The chemical problem at this site was how to cover exposed hydrophobic side chains while also satisfying the many lysines and arginines around them. The target was the protein component of ribonuclease P from Gluconacetobacter diazotrophicus, and the binder was a 66-residue minibinder.

Target sequence: MADRAHRLKKRAEFLKVASRGRKVPSPGLVLQALGRDDSDPARIGFTVTKKVGNAVVRNRTRRRLREAVRVVEREEPLNGVDLVLIGRDGTRGRTFAALVGDLRRTLRKAGVRGAE

Starting binder: SIEEQFEELYKMVEQMPDDLAQKVFELFIEMEVEMIEENGDEEEFSEEEEEKFLKKFYKKMKKLLQ

Predicted structure:
Amino acid sequence: MADRAHRLKKRAEFLKVASRGRKVPSPGLVLQALGRDDSDPARIGFTVTKKVGNAVVRNRTRRRLREAVRVVEREEPLNGVDLVLIGRDGTRGRTFAALVGDLRRTLRKAGVRGAE
Amino acid sequence: SIEEQFEELYKMVEQMPDDLAQKVFELFIEMEVEMIEENGDEEEFSEEEEEKFLKKFYKKMKKLLQ
């Protein structure tokens, strides 16, 4: 059997974020954020809806979302929060700069970032 | 309550094999994004809307589990 405790708990935790977290749509992604009561590093999940395309397109889209997070984290670390980033139909055609901008705006609106 | 219904779902997913848990999670995300898009990228949904969503989700999840 797979490492059920770690993986299943992880899936249930991300499901909790998706269901109970603050949801902030944008043209390039949907951000879901659930605050924690600690200052530990953020835990971040990446997923992509099937509308985005085939497996190759979805993998590229996930990679682009991951890279956008890396840009944002270099500017200011993400802590004390669980995040799910969801690629949507509009993610594929969005420039990388616009995608990073969407991420910044959604993080601010979700209350993850206070500074502008 | 809606909170109890979600807690039951989390426990159910914790008991699933990894591949199945992933498929259930993906189904939830697909349906949630569809609901958001159908409502003009709305950010908040009432308890009634969430209960309706969960009912529909469970129907589709049952088909997935077959």

All structures and binding outcomes here came from computational prediction, and none was measured.

Initially, the binder's first helix lay along target residues A12 to R20. Its second helix ran from the target's R11, F14 and L15 across a sheet bearing T47 and I86, and an acidic loop reached the target's R22, R88 and K109. Each trial was compared with the best design so far, which I call the parent.

Trial 1 was L9F+D18E+I29R. Binder L9 had touched target L15, D18 had paired with target R7, and I29 had rested on target T47 and I86. The complex seemed much more loosely bound in the prediction. No reliable pose emerged, so there were no new contacts to read. Forcing arginine onto a hydrophobic spot of a positively charged target was a plausible cause, though the changes weren't separated.

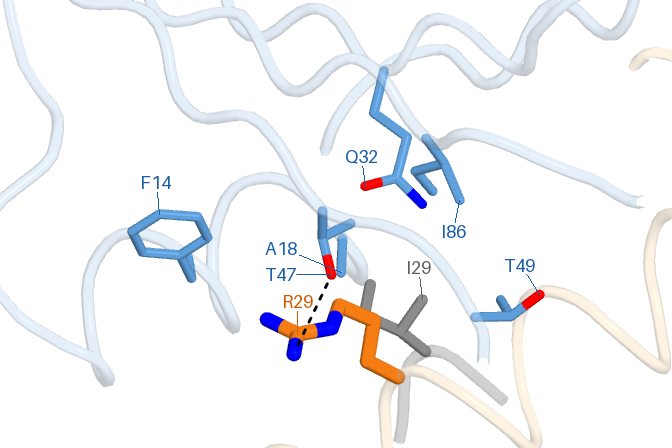
I29R near target F14, T47 and I86, with the old side chain gray, the new one orange and target residues blue. Here and below, any dashes link polar atoms that lie close in one sampled model; some don't hold up in repeat predictions, and the text doesn't count them.

Trial 2 was E42D, at a loop residue that only grazed target P25. Predicted affinity probably sank below the parent's. D42 made no lasting contact, and packing against target R7, A12 and K109 was lost elsewhere. The shorter side chain may have altered the loop's shape, but the local contacts explained little.

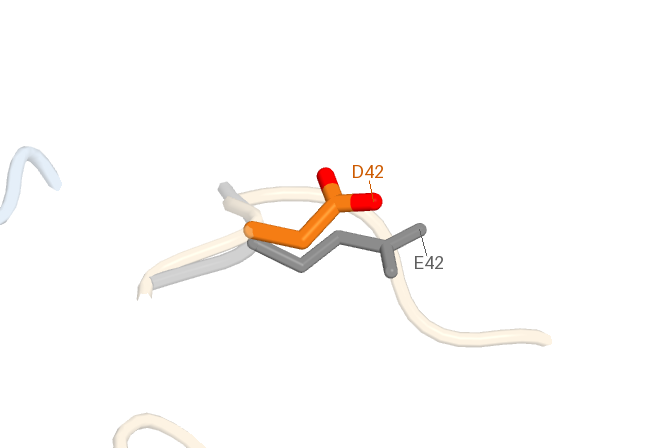
E42D, with no target residue near enough to draw.

Trial 3 was E32H. Binder E32 had formed a salt bridge with target K23 and a hydrogen bond with target Q32. The variant was expected to bind about as tightly, and the parent stayed. Histidine gave up the salt bridge, kept the hydrogen bond and added another to the backbone of target A18. Apparently, neutral polar contacts could substitute for charge here.

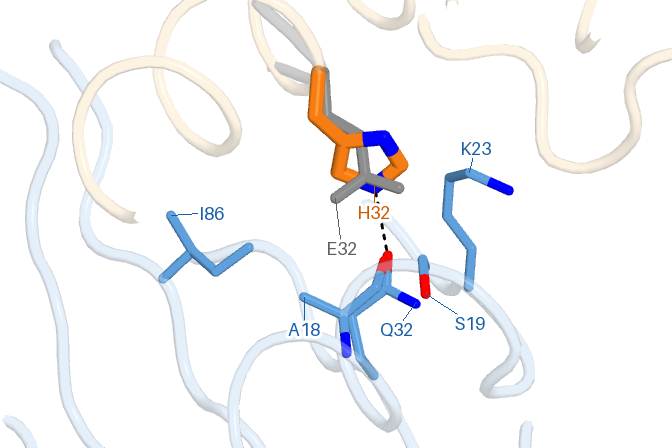
E32H beside target A18, K23 and Q32.

Trial 4 was Q15D+D41V+E43M. Binder Q15 had brushed target L8, while D41 had paired with target R88, and E43 with target R22 and K109. The modelled complex seemed far looser. D15 had no steady partner, V41 scarcely reached target P25, and M43 lay against target R22 with a backbone hydrogen bond to K23. Losing the loop's salt bridges was the likeliest cost.

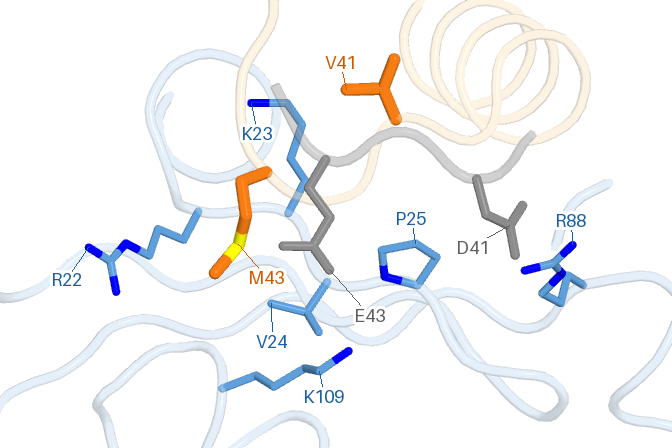
E43M+D41V among target R22, P25, R88 and K109.

Trial 5 was F6E+Y10L+A21W. Binder F6 had touched target S19, and A21 target R11. Y10 had covered target L15, K16 and R20 and hydrogen-bonded to S19. Computed affinity probably stayed level, so nothing was carried forward. Binder E6 took over E3's salt bridge with target R20, L10 contacted target A12, L15 and K16, and W21 reached target F14 as well as R11. Gains and losses may have cancelled.

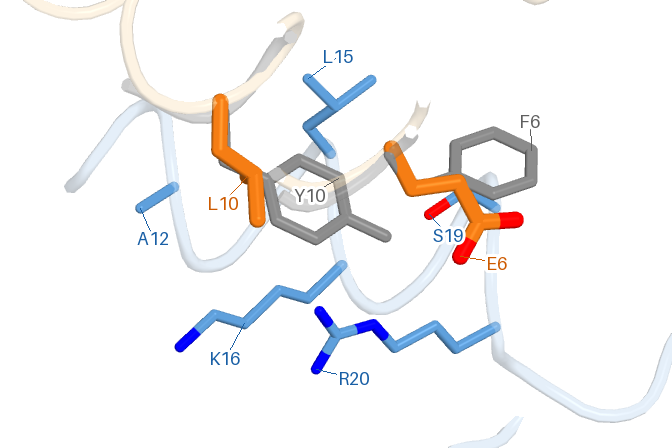
Y10L+F6E near target L15, K16, S19 and R20.

Trial 6 was Y10I alone, replacing that same tyrosine over target L15 to R20. The binder was expected to bind more tightly, and it became the parent. I10 kept only target L15 and K16, while binder F25 gained contact with target R11. The hydrogen bond to target S19 was evidently dispensable, and a compact branched side chain may have let the helices settle better.

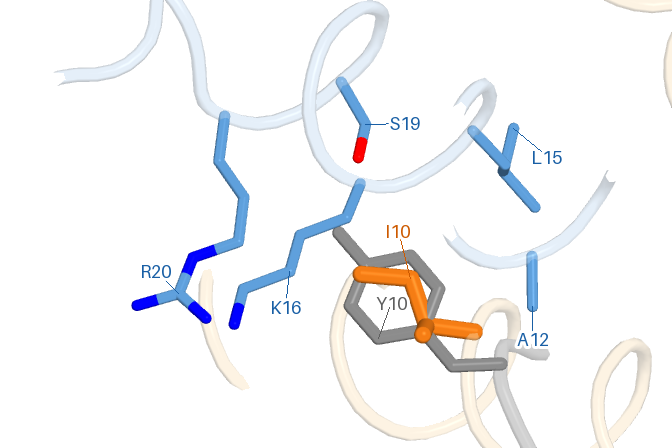
Y10I beside target L15, K16 and S19.

Trial 7 was E7I+I10Y+D41Q. In the new parent, E7 paired with target R20, I10 sat on target L15 and K16, and D41 paired with target R88. The predicted complex seemed much less tightly bound. Tyrosine recovered its hydrogen bond to target S19, but I7 found no steady partner and Q41 only touched target P25. Removing the two acids probably compounded the cost of undoing Y10I.

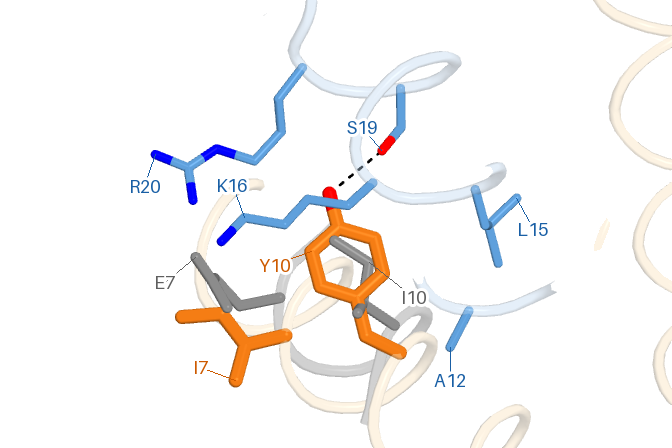
I10Y+E7I near target K16, S19 and R20.

Trial 8 was E14V+Q22A+I29M. These binder residues had touched target A12, R11 and I86, respectively. Predicted affinity probably fell far below the parent's. V14 and A22 hardly reached their partners, although M29 added target A18, and binder E43 lost its salt bridge with target R22. Stripping polar groups from beside the target's R11 may have outweighed methionine's longer reach.

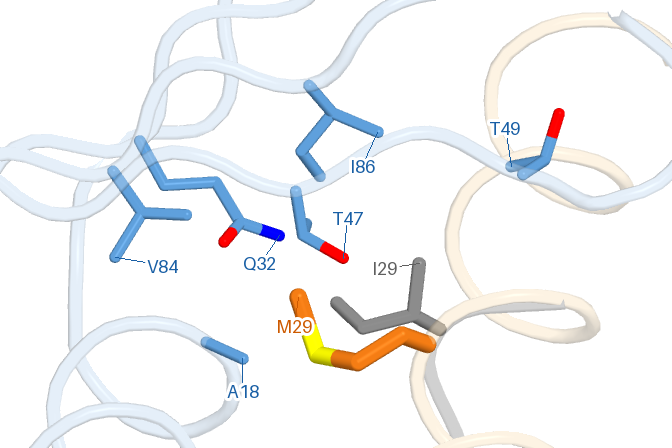
I29M near target A18, T47 and I86.

Trial 9 was E30D+I36M+E37A. Binder E30 had lain against target T49 and K50, hydrogen-bonding to the latter's backbone. I36 had touched target P25, and E37 had bridged target K51 and R88. Weaker binding was expected. D30 kept the hydrogen bond but lost target T49, M36 moved to target K23 and V30, and A37 lost both salt bridges, which I suspect mattered most.

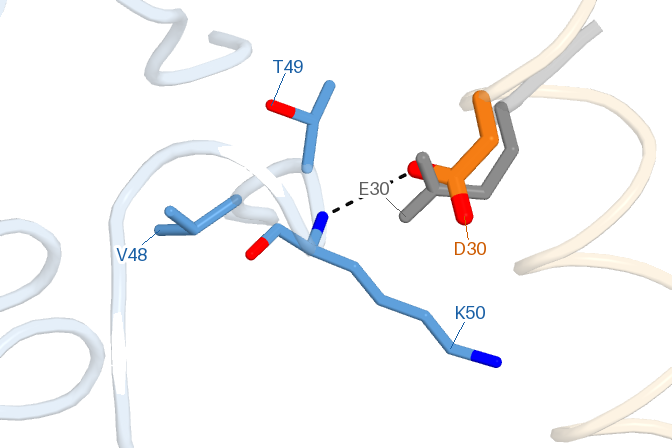
E30D beside target T49 and K50.

Trial 10 was E14D+F25Y+F28Y. Binder E14 had touched target A12, F25 had nestled among target R11, F14, L15 and T47, and F28 had covered target L15, A18 and S19. The modelled complex seemed more tightly bound, and all three changes entered the parent. Both rings kept their partners, Y25 added a hydrogen bond to target T47, and D14 paired with target K10. Adding polar contacts while preserving the aromatic packing probably helped, though no change was tested alone.

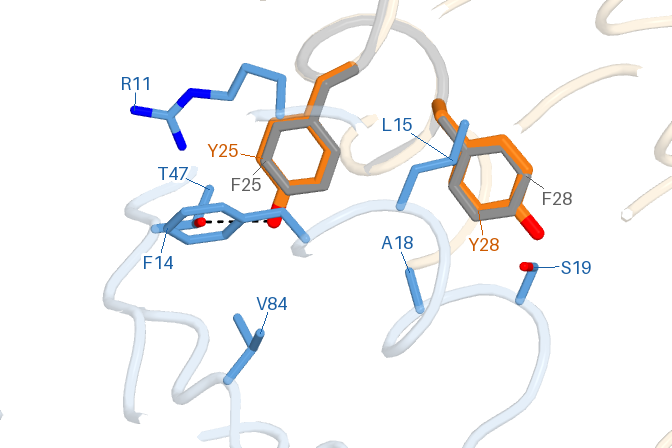
F25Y+F28Y against target F14, L15, A18 and T47.

Trial 11 was I10F+Q22D+Y25F. Binder I10 had rested on target L15 and K16, Q22 had hydrogen-bonded to target R11, and Y25 to target T47. Computed affinity probably dropped well below the parent's. F10 extended to target R20 and D22 formed a salt bridge with target R11, while F25 kept its packing without the hydrogen bond. The missing hydroxyl and the return of a ring at position 10 were both suspects.

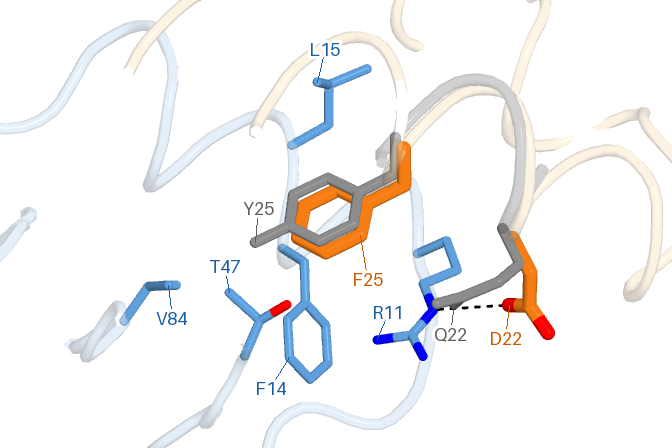
Y25F+Q22D near target R11, F14 and T47.

Trial 12 was I10L+Q22W+Y28L. Binder I10 had contacted target L15 and K16, Q22 target R11, and Y28 target L15, A18 and S19. The binder was expected to bind far less tightly. L10 retained only target L15, W22 spread over target K10, R11 and F14, and L28 merely skimmed the tyrosine's patch. Leucine had been tolerated at position 10 in trial 5, so the lost ring at 28 or the bulk at 22 seemed likelier causes.

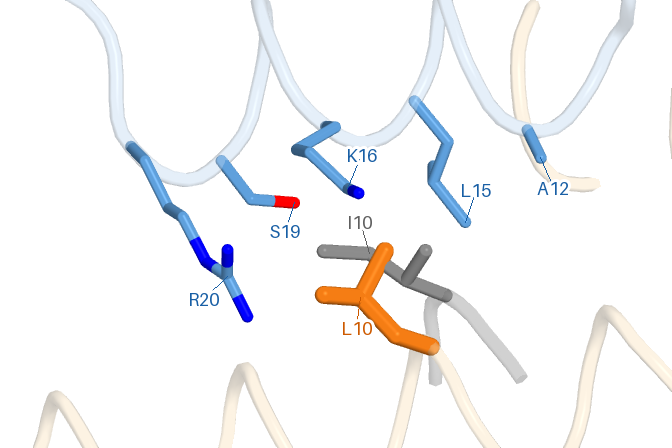
I10L beside target L15 and K16.

Trial 13 was V13A+E37D+E43K. Binder V13 had touched target R11, A12 and L15, while E37 paired with target K51 and R88, and E43 with target R22 and K109. The complex seemed far more loosely bound in the prediction, which gave no trustworthy pose. Lysine at 43 would have faced like charges, and the shorter side chains at 13 and 37 may have fallen short of their partners.

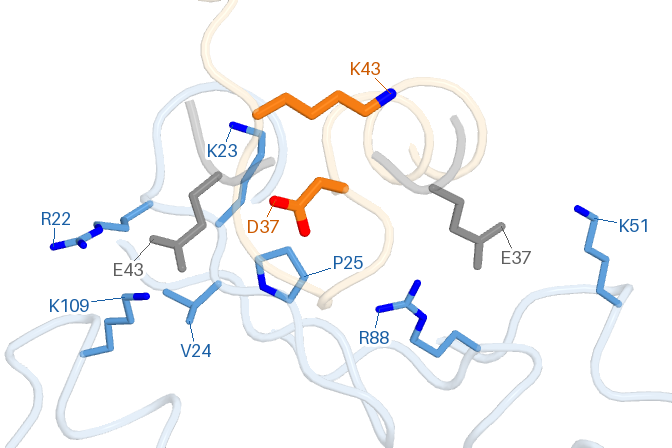
E43K+E37D laid onto the parent's pose, near target R22, K51, R88 and K109.

Trial 14 was Q22Y+Y25A+E43V. Binder Q22 had hydrogen-bonded to target R11, Y25 had filled the space by target F14, L15 and T47, and E43 had bridged target R22 and K109. Predicted affinity probably sank far below the parent's. Y22 and A25 touched only target R11, and V43 lay on target K23 and P25. Losing the central ring and the loop's charge pairs could each have been costly.

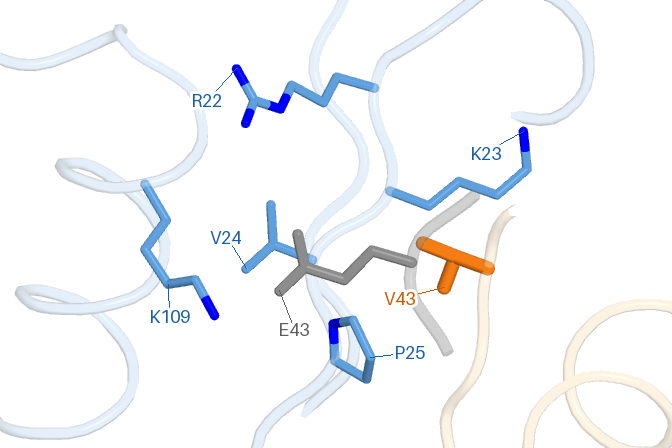
E43V near target R22, K23, P25 and K109.

Trial 15 was Q22D+E32Q+E42R. Binder Q22 had hydrogen-bonded to target R11, E32 had engaged target K23 and Q32, and E42 had grazed target P25. Tighter binding was expected, and this variant became the parent. D22 formed a salt bridge with target R11. The binder's new Q32 lost target K23 but hydrogen-bonded to the target's Q32 and A18 backbone, much as histidine had. R42 still barely reached the target. The new polar contacts may have helped, and Q22D now looked an unlikely culprit in trial 11.

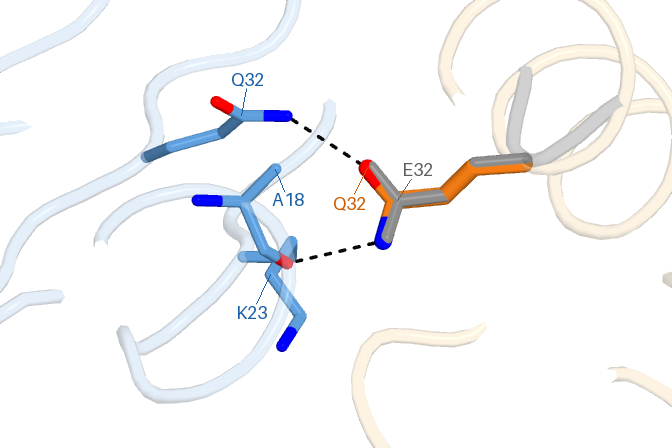
E32Q beside target A18, K23 and Q32.

Trial 16 was D14E+V33L+E43D. Binder D14 had touched target A12, V33 target T49, and E43 had paired with target R22 and K109. The modelled complex seemed about as tightly bound, leaving the parent in place. E14 kept target A12, L33 shifted to target V30 and I86, and D43 kept both salt bridges. Binder E26 took over E30's hydrogen bond to the target K50 backbone. Charge seemed to matter more than length at position 43.

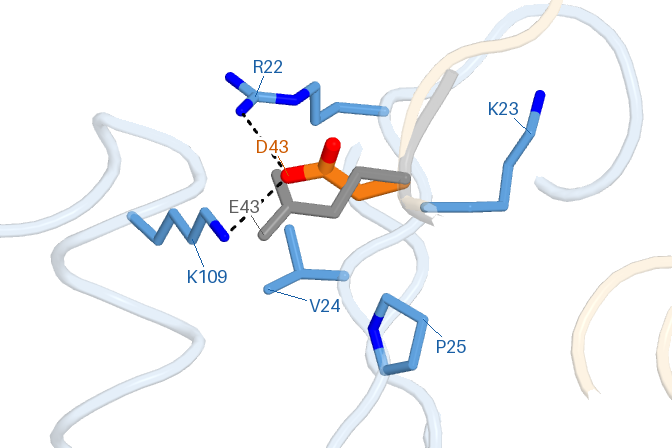
E43D near target R22 and K109.

Trial 17 was I10Y+Y25W+R42I. Binder I10 had sat on target L15 and K16, Y25 had packed around target F14 and hydrogen-bonded to T47, and R42 had brushed target P25. Computed affinity probably fell below the parent's. W25 kept the hydrogen bond and added target A18 and V84, Y10 regained target S19 and R20, and I42 remained marginal. The extra contacts didn't account for the decline, although trial 6 had already counted against tyrosine at 10.

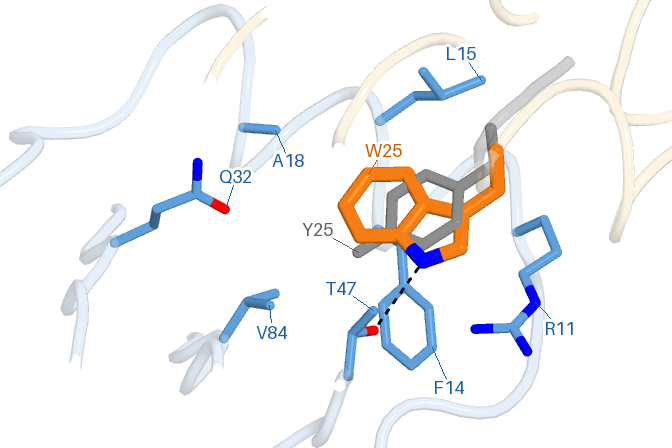
Y25W among target F14, A18, T47 and V84.

Trial 18 was V13F+Y25M+E37M. Binder V13 had touched target R11, A12 and L15, Y25 had packed on and hydrogen-bonded to target T47, and E37 had bridged target K51 and R88. The binder was expected to bind much less tightly. Its pose shifted, with F13 losing target A12, M25 losing target T47, and M37 exchanging its salt bridges for packing on target P25, V30 and R88. Binder E7 also lost target R20. Hydrophobic contact apparently couldn't replace the polar anchors.

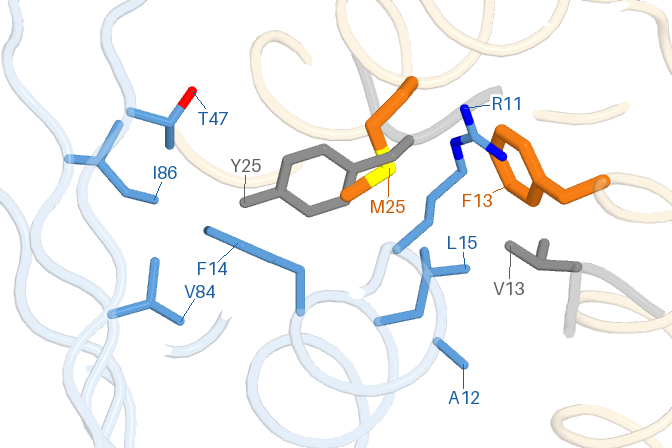
Y25M+V13F near target R11, A12, L15 and T47.

The best design overall came from trial 15 and carried Y10I+E14D+Q22D+F25Y+F28Y+E32Q+E42R. It had a confidently modelled interface and was predicted to bind far more tightly than the starting binder.

Final binder: SIEEQFEELIKMVDQMPDDLADKVYELYIEMQVEMIEENGDREEFSEEEEEKFLKKFYKKMKKLLQ

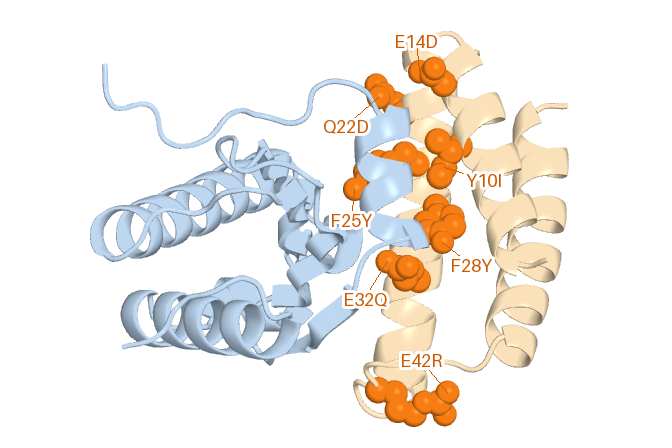
The final complex, with the target pale blue, the binder pale orange and side chains changed from the start as orange spheres.

For this target, the predictions favored a hydrophobic center with well-placed acids around it. Binder L9, I10 and V13 covered target L15, with isoleucine preferred to tyrosine at 10. Tyrosines at 25 and 28 supplied broad rings, the former also hydrogen-bonding to target T47, and I29 covered target T47 and I86. Binder position 32 accepted a neutral hydrogen-bonding side chain, and E30 held the target's K50 backbone.

Around that center, the predictions favored acids at binder 7 for target R20, 22 for R11, 37 for K51 and R88, 41 for R88, and 43 for R22 and K109. They disfavored variants that neutralized or reversed those charges, replaced the rings at 25 or 28 with aliphatic side chains, or put arginine at 29. Aspartate at 42 was also unfavorable, despite that position's marginal contact. Most changes came in groups, so these preferences were better supported as a pattern than residue by residue.